# Reshaping a minibinder against RecX

The binder covered a patch near the N terminus of the regulatory protein RecX from Nitrospinota: a helix rich in basic side chains, the loop after it, and a neighbouring tyrosine-bearing surface.

Target sequence: MPDPESFKKAKAHAIRFLSYRDRSNWELAQYLKKKEYSHPVIQQTLDYLAELNYINDQRFALQWSQFQINKKKIGRSRLYFELSGKGIDKALIEKTLNTIYEDNPEKDIAAQCARKKWVSLKGVEKEKKKQRLVQFMQRRGFSSDIIYQSLKTLTESVDSENYFTQLPSAHDQD

Starting minibinder, 68 residues: MLSEEAEEVLKRVERSDPEIPASARRMIKHYFRRGGKAAVQEARRALNSGSLRSLLDKLADSAVEEDE

Folding the sequences together gives this model.
Amino acid sequence: MPDPESFKKAKAHAIRFLSYRDRSNWELAQYLKKKEYSHPVIQQTLDYLAELNYINDQRFALQWSQFQINKKKIGRSRLYFELSGKGIDKALIEKTLNTIYEDNPEKDIAAQCARKKWVSLKGVEKEKKKQRLVQFMQRRGFSSDIIYQSLKTLTESVDSENYFTQLPSAHDQD
Amino acid sequence: MLSEEAEEVLKRVERSDPEIPASARRMIKHYFRRGGKAAVQEARRALNSGSLRSLLDKLADSAVEEDE
Repeated sequence: MPDPESFKKAKAHAIRFLSYRDRSNWELAQYLKKKEYSHPVIQQTLDYLAELNYINDQRFALQWSQFQINKKKIGRSRLYFELSGKGIDKALIEKTLNTIYEDNPEKDIAAQCARKKWVSLKGVEKEKKKQRLVQFMQRRGFSSDIIYQSLKTLTESVDSENYFTQLPSAHDQD
Repeated sequence: MLSEEAEEVLKRVERSDPEIPASARRMIKHYFRRGGKAAVQEARRALNSGSLRSLLDKLADSAVEEDE
């Protein structure tokens, strides 16, 4: 039987930790382990908090993923890596990614990412801009197909805009 | 589920910190459901005399005061 006094203290530490944001089961376990609570006390604390619905890996994965996508524009493989680092099991990661990118199509996220990065590369030669953009988006976890679609759409839009501003033509006679 | 008084206090919490984490809101709701009017009154007093952080710290302390 875990020490009641130790369990009492572990609950208090865990609840304070949770008051700053949702945590995964693994994160909370690591936090309590760093506080040097015994395995039985940690498990009892996790079970107690799970019963109260204070921790829930499914809820954590969805909320954390939405926050990450809103904060930074990342692709499916980067988000997978980050959820794995939070100790979320593989099946739940796949389910979370499907839900997240159904509501936030990866193609649309990539287009936003590409446009923002492209602007930040002002003054860079065009072929080097493309190369740096591709590398940046690869690090953000976008697939090659999506990166090249975004690049194609972006350069077609930029080229079209430059064409119109350079030619006071019959298009403007409307 | 929650009393009208509890909902009022929860709205005060949300107004004082619009960016309050969802986890914190969830814990406050649970605290009110378990402790009823007494918990709501304690939270109201904490808000009147202290910060939102002070309320959250009281929630942690209240969780270790074992309910039977």

From the binder's second helix, Met27 rested against target Leu18, Ser19 and Tyr54, while His30 hydrogen-bonded to that tyrosine. From its fourth helix, Arg53 hydrogen-bonded to target Ser19, and Asp57 and Asp61 formed salt bridges with target Arg16.

Each variant was built on the best design so far, the incumbent, and compared with it. All structures and binding changes were computed, and none was checked by measurement.

## 1. R26Q+E68Q

The binder bearing R26Q+E68Q was predicted to stick to RecX better than the starting design. Binder Arg26, in the second helix, had paired with target Asp22 but also sat near the positive target Arg59. The neutral glutamine lay against target Tyr54 instead, and binder Ala22 gained a backbone hydrogen bond to target Asp22 and contact with target Arg59.

Relief of charge repulsion was a plausible cause, although the substitutions were not separated; binder position 68 had no lasting contact either way. This variant became the incumbent.

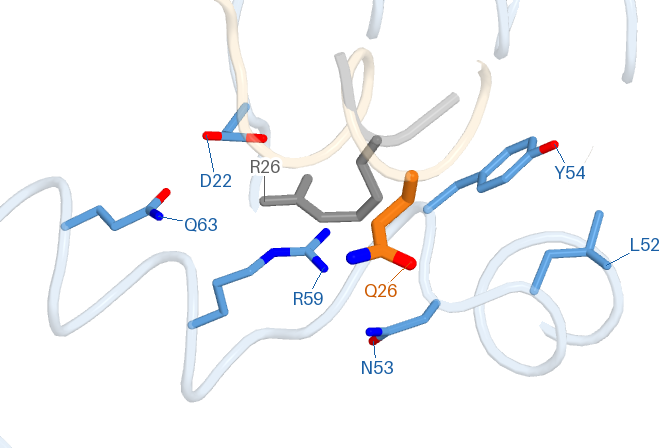
R26Q near target Asp22, Tyr54 and Arg59, with the old side chain gray, the new one orange and target residues blue. Throughout, dashed lines are the polar contacts of just the one model drawn; some don't hold up in repeat predictions, and the text doesn't count them.

## 2. P21A+S23E

For P21A+S23E, the prediction was much worse binding. Binder Pro21, in a loop, had touched target Tyr20 and Arg21, while binder Ser23 had hydrogen-bonded to target Asp22 and the Leu18 backbone. The variant could not be placed reliably. Glutamate may have crowded the serine's niche, or losing proline may have loosened the loop.

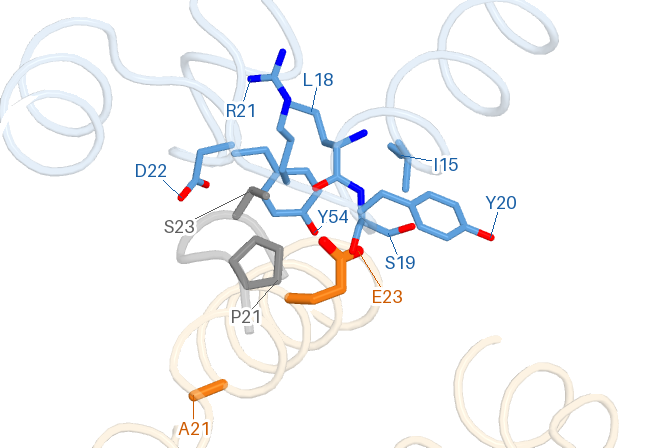
S23E and P21A laid onto the earlier design's pose, with target Leu18, Tyr20, Arg21 and Asp22.

## 3. A22E+R53Q+D57F

By the computed result, A22E+R53Q+D57F left the binder holding far less tightly. Binder Ala22 had adjoined target Asp22 and Arg59, binder Arg53 had engaged target Ser19 and Tyr20, and binder Asp57 had paired with target Arg16. No dependable complex emerged. Phenylalanine could not have kept that salt bridge, but any of the substitutions might have contributed.

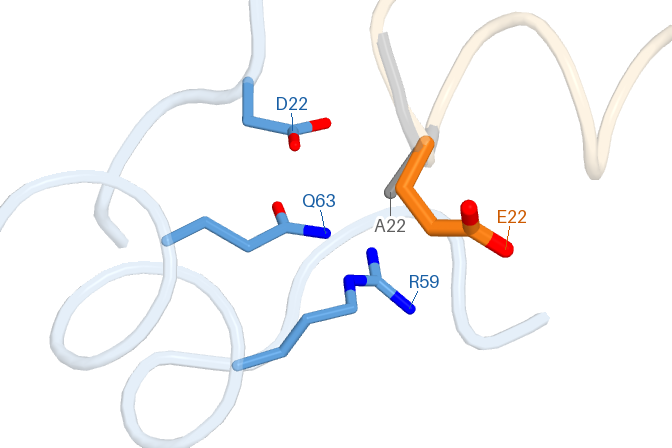
A22E beside target Asp22, Arg59 and Gln63.

## 4. H30T+R53Q

With H30T+R53Q, the binder was predicted to stick far worse than the incumbent. Binder His30 had touched target Leu52 and hydrogen-bonded to target Tyr54, while binder Arg53 had bonded to both backbone and side chain of target Ser19. The shorter replacements perhaps fell short of those partners, though the variant's placement was too uncertain to tell.

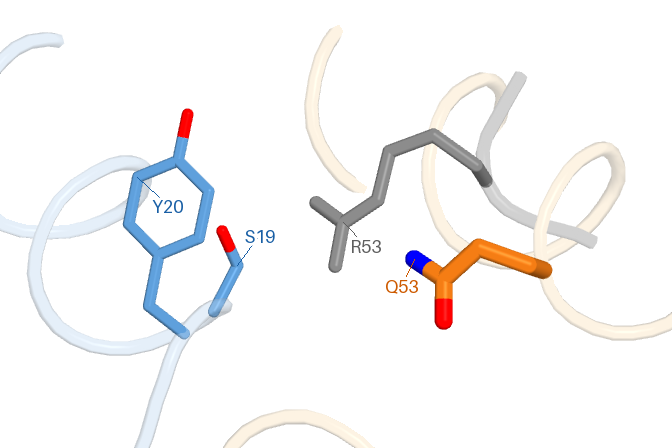
R53Q beside target Ser19 and Tyr20.

## 5. A22N+D61Y+A63S

The verdict on A22N+D61Y+A63S was weaker predicted binding. Binder Asn22 kept the alanine's contacts, and binder position 63 only grazed the target before and after. The clearest change was in the fourth helix, where Tyr61 leaned on target Arg16 without the aspartate's salt bridge. That loss may have outweighed a new contact between binder Ser23 and target Leu18.

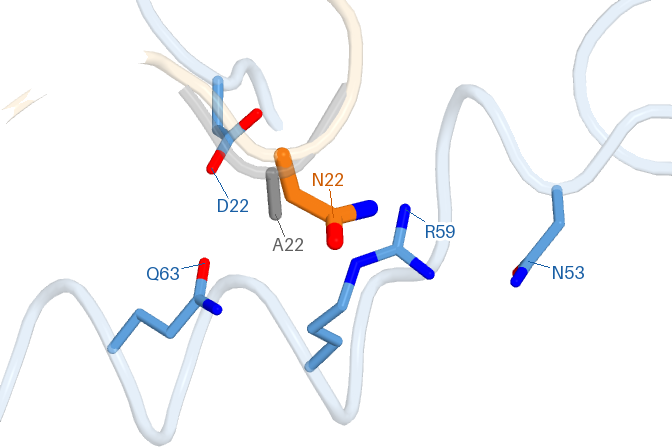
A22N with target Asp22, Asn53, Arg59 and Gln63.

## 6. R53G+E66P+D67L

In the modelling, R53G+E66P+D67L left the binder much more loosely bound, with no trustworthy arrangement on RecX. In the binder's tail, Glu66 had lacked a steady partner and Asp67 had merely brushed target Tyr48. Glycine at binder position 53 removed the side chain that met target Ser19 and Tyr20, and its flexibility may also have destabilized the fourth helix.

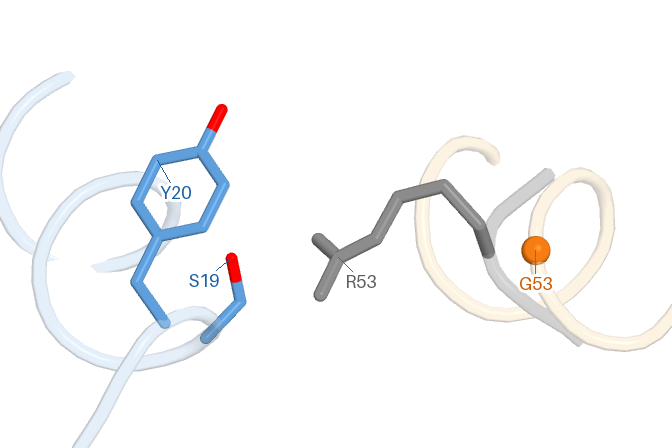
R53G next to target Ser19 and Tyr20.

## 7. S23Y+V64L

The binder carrying S23Y+V64L was expected to adhere far worse than the incumbent. Binder Ser23 had nestled among target Leu18, Asp22 and Tyr54, and binder Val64 had touched target Ala12. Both replacements added bulk, and their contacts could not be established. A tyrosine ring seemed particularly hard to fit where serine had approached the target backbone.

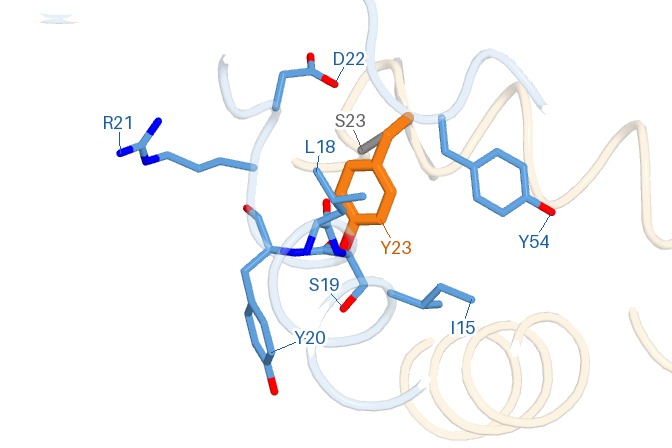
S23Y superimposed on the earlier design's pose, with target Leu18, Asp22 and Tyr54.

## 8. R53H+D67P

For R53H+D67P, predicted binding came out about the same. Binder His53 lost the arginine's hold on target Ser19 and Tyr20, and Pro67 in the tail had no lasting contact. Elsewhere, binder Ser23 lost its hydrogen bonds to target Asp22 but settled against target Leu18, and binder Ala63 gained a backbone hydrogen bond to target Tyr48.

Such gains may have offset the losses, so the arginine's contacts were apparently not indispensable. The incumbent stayed.

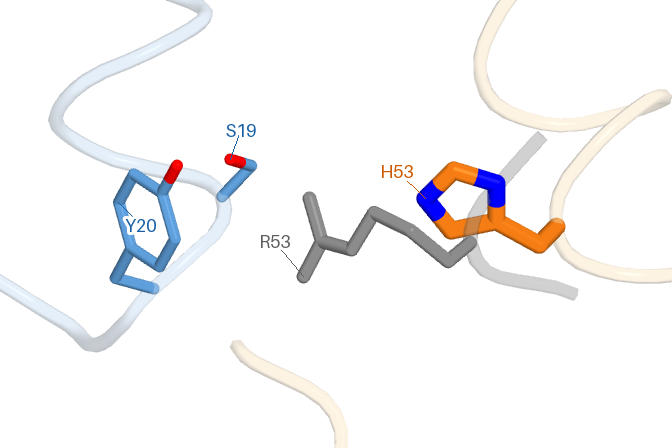
R53H with target Ser19 and Tyr20.

## 9. D57S+V64D

As computed, D57S+V64D left the binder gripping far less tightly, and its position was unresolved. Serine removed the charge that had paired binder Asp57 with target Arg16. Aspartate, a poor helix former, replaced the binder valine that had lain against nonpolar target Ala12. Either change could have weakened the fourth helix's hold.

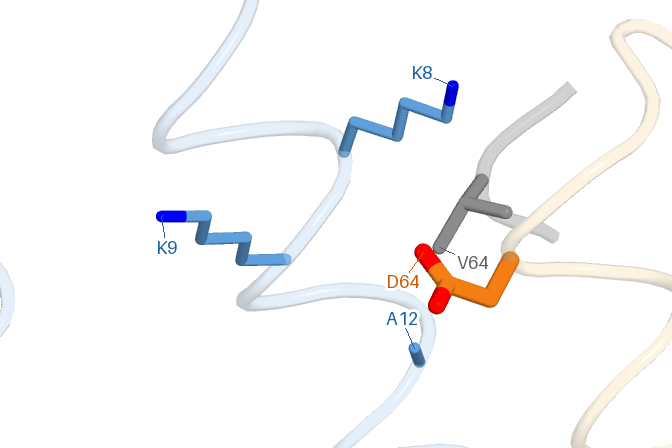
V64D near target Lys8, Lys9 and Ala12.

## 10. L56K+A60E

The binder bearing L56K+A60E was predicted to stick much more poorly than the incumbent. Binder Leu56 had only skimmed target Ser19, but binder Ala60 had sat against target Ile15 and Arg16. No reliable complex was obtained. Although glutamate might seem a good partner for that arginine, there may have been too little room between the helices.

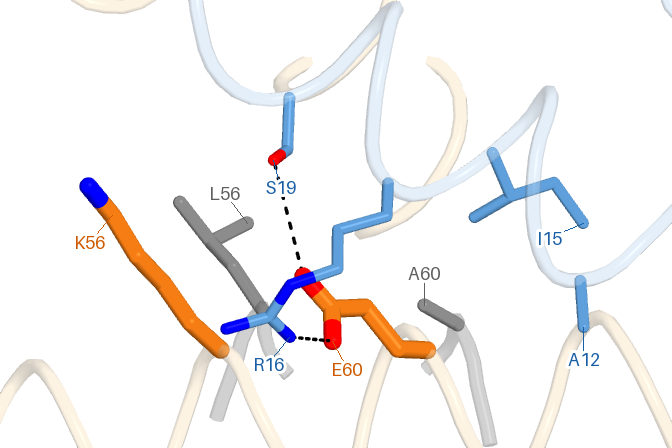
A60E and L56K with target Ala12, Ile15, Arg16 and Ser19.

## 11. A22R+L56H+D67M

The forecast for A22R+L56H+D67M was far weaker binding, without a credible bound structure. Binder Leu56 and Asp67 had made only glancing contacts, whereas binder Ala22 had rested on target Arg59. An arginine there could have brought like charges together, though its effect was not isolated.

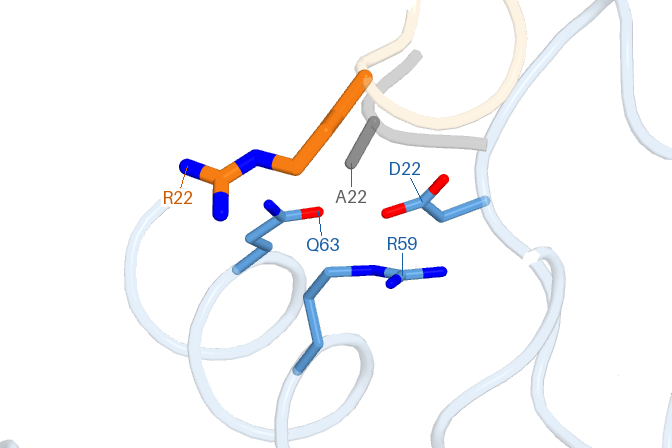
A22R near target Asp22, Arg59 and Gln63.

## 12. A22E+V64K

According to the prediction, A22E+V64K left the binder holding RecX more tightly. Binder Glu22 kept the backbone hydrogen bond to target Asp22 and the contact with target Arg59, whose charge it may have complemented, although no salt bridge appeared. Binder Lys64 retained the valine's contact with target Ala12 and also reached target Lys8, perhaps through its long hydrocarbon stem.

Neither substitution could be credited alone, but A22E's presence here suggested that its companions had caused the trouble in variant 3. This variant became the incumbent.

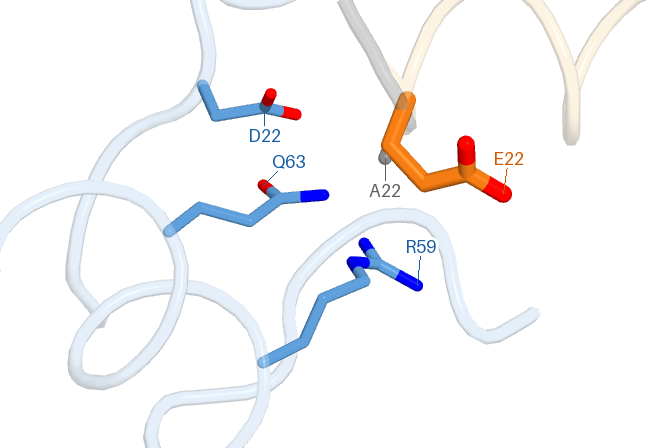
A22E with target Asp22, Arg59 and Gln63.

## 13. M27I+R53Q

With M27I+R53Q, the modelled binder stuck far worse than the incumbent. In the second helix, Ile27 kept the methionine's contacts with target Ile15 and Tyr54 but lost target Leu18 and Ser19. Binder Gln53 still touched target Tyr20 and hydrogen-bonded to target Ser19, though no longer to its backbone. Binder Glu22 also lost its backbone bond to target Asp22. Together, the shorter side chains may have loosened the fit around this stretch of RecX.

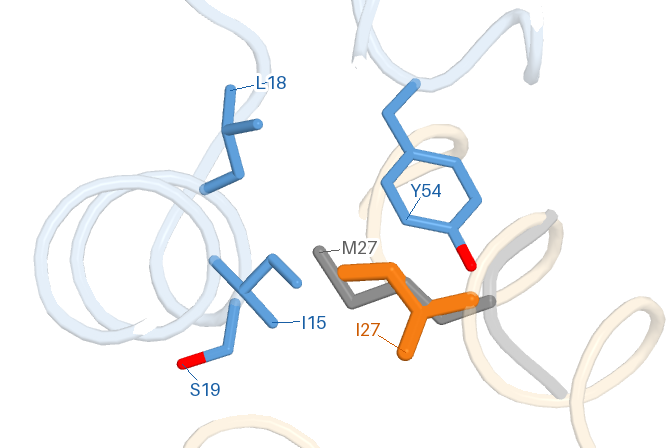
M27I among target Ile15, Leu18, Ser19 and Tyr54.

## 14. E19G+M27I+S49E

For E19G+M27I+S49E, the computed answer was better binding. With binder Arg53 retained, Ile27 touched target Ile15, Ser19 and Tyr54, giving up only target Leu18. Binder Ser23 gained close contact with target Asp22, as did binder Ala24 with target Ser19, suggesting that the compact isoleucine let the helix settle in.

Binder positions 19, in a loop, and 49, in the third helix, had no steady target contacts before or after, but indirect contributions remained possible. All three substitutions were carried forward.

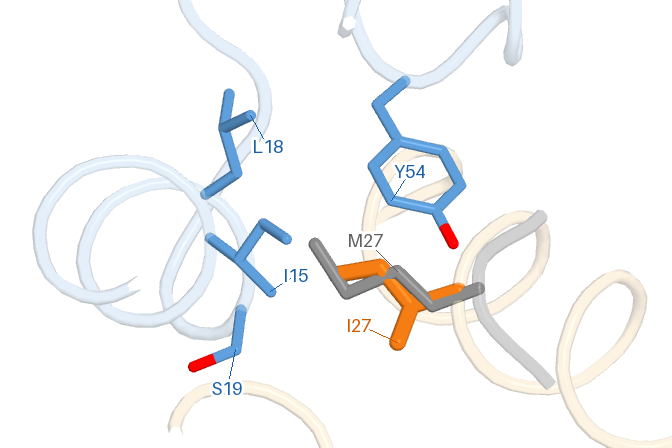
M27I with target Ile15, Leu18, Ser19 and Tyr54.

## 15. P21Q+E22L

In the calculation, P21Q+E22L left the binder far less tightly bound, with no convincing placement. Binder Pro21 had lain against target Arg21, and binder Glu22 against target Arg59. The substitutions removed a rigid loop residue and a negative charge at the start of the second helix, either of which might have mattered.

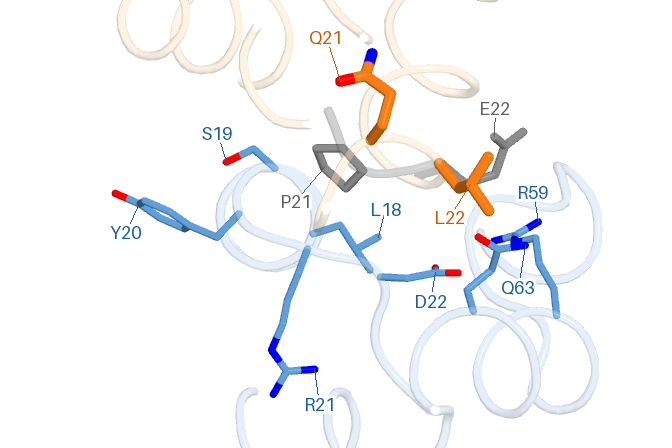
P21Q and E22L near target Tyr20, Arg21, Asp22 and Arg59.

## 16. E7L+R53Q

The binder bearing E7L+R53Q was predicted to stick far worse than the incumbent. Position 7, in the binder's first helix, had no lasting target contact in either form. Binder Gln53 only brushed target Ser19 and Tyr20, without the arginine's hydrogen bonds. Binder Ala24 and Ile27 also lost target Ser19, and binder Glu22 lost its backbone bond to target Asp22. A disturbance at position 53 may thus have spread to the second helix.

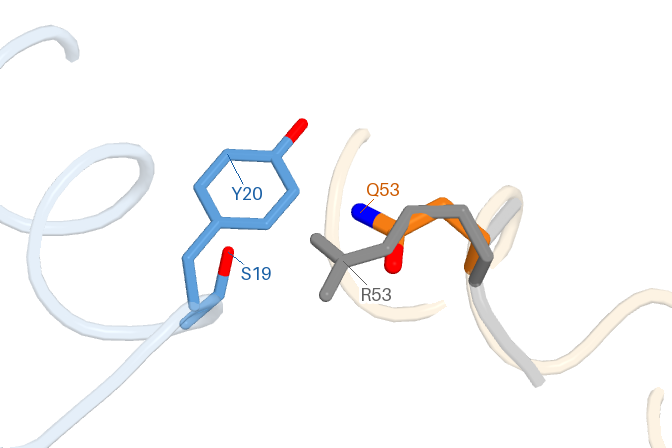
R53Q alongside target Ser19 and Tyr20.

## 17. H30T+R53Q

For H30T+R53Q, repeated on the newer incumbent, the prediction was again much worse binding. Binder Thr30 touched target Tyr54 as histidine had, while binder Gln53 scarcely reached target Ser19 and Tyr20. Binder Ala24 and Ile27 lost target Ser19, and binder Lys64 lost target Lys8. The resemblance to variant 16 pointed toward R53Q without clearing H30T.

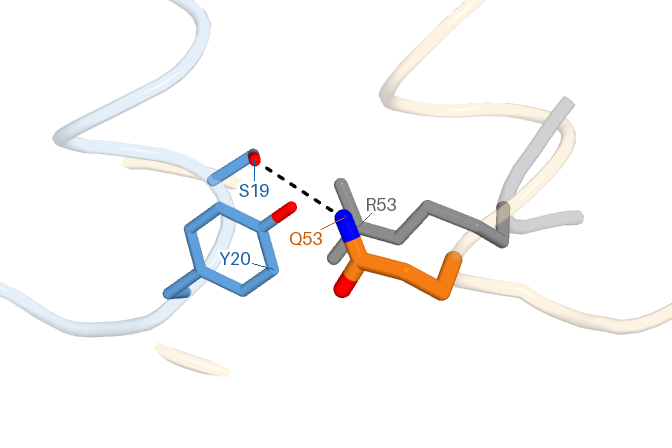
R53Q with target Ser19 and Tyr20.

## The resulting design

The best design was variant 14, which carried E19G+A22E+R26Q+M27I+S49E+V64K+E68Q. It was predicted to bind far better than the starting design, with a confidently modelled interface.

Final sequence: MLSEEAEEVLKRVERSDPGIPESARQIIKHYFRRGGKAAVQEARRALNEGSLRSLLDKLADSAKEEDQ

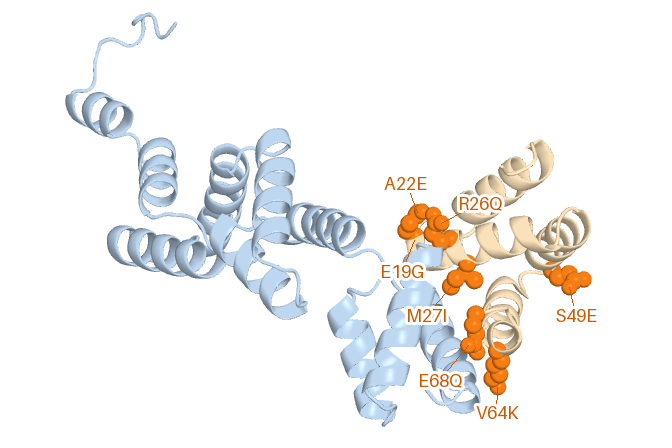
The whole final complex, with the target pale blue, the binder pale orange and side chains that differ from the start as orange spheres.

## What this target wanted from a binder

Around the binder's second helix, the predictions favored Pro21 against target Arg21, an acidic residue at 22 beside target Arg59, and a small Ser23 bonding to target Leu18 and Asp22. Target Tyr54 was covered by the binder's neutral Gln26, hydrophobic Ile27 and aromatic His30.

Along the binder's fourth helix, they favored Arg53 at target Ser19 and Tyr20, aspartates at 57 and 61 paired with target Arg16, a small Ala60 against target Ile15, and a long Lys64 reaching target Lys8 and Ala12.

The predictions argued against bulky replacements at binder positions 23 and 60, positive charge near target Arg59, and removing either acidic partner of target Arg16. Every variant with glutamine or glycine at binder position 53 fared far worse, although one with histidine held level. Because substitutions always came in groups, these preferences were inferences from combinations.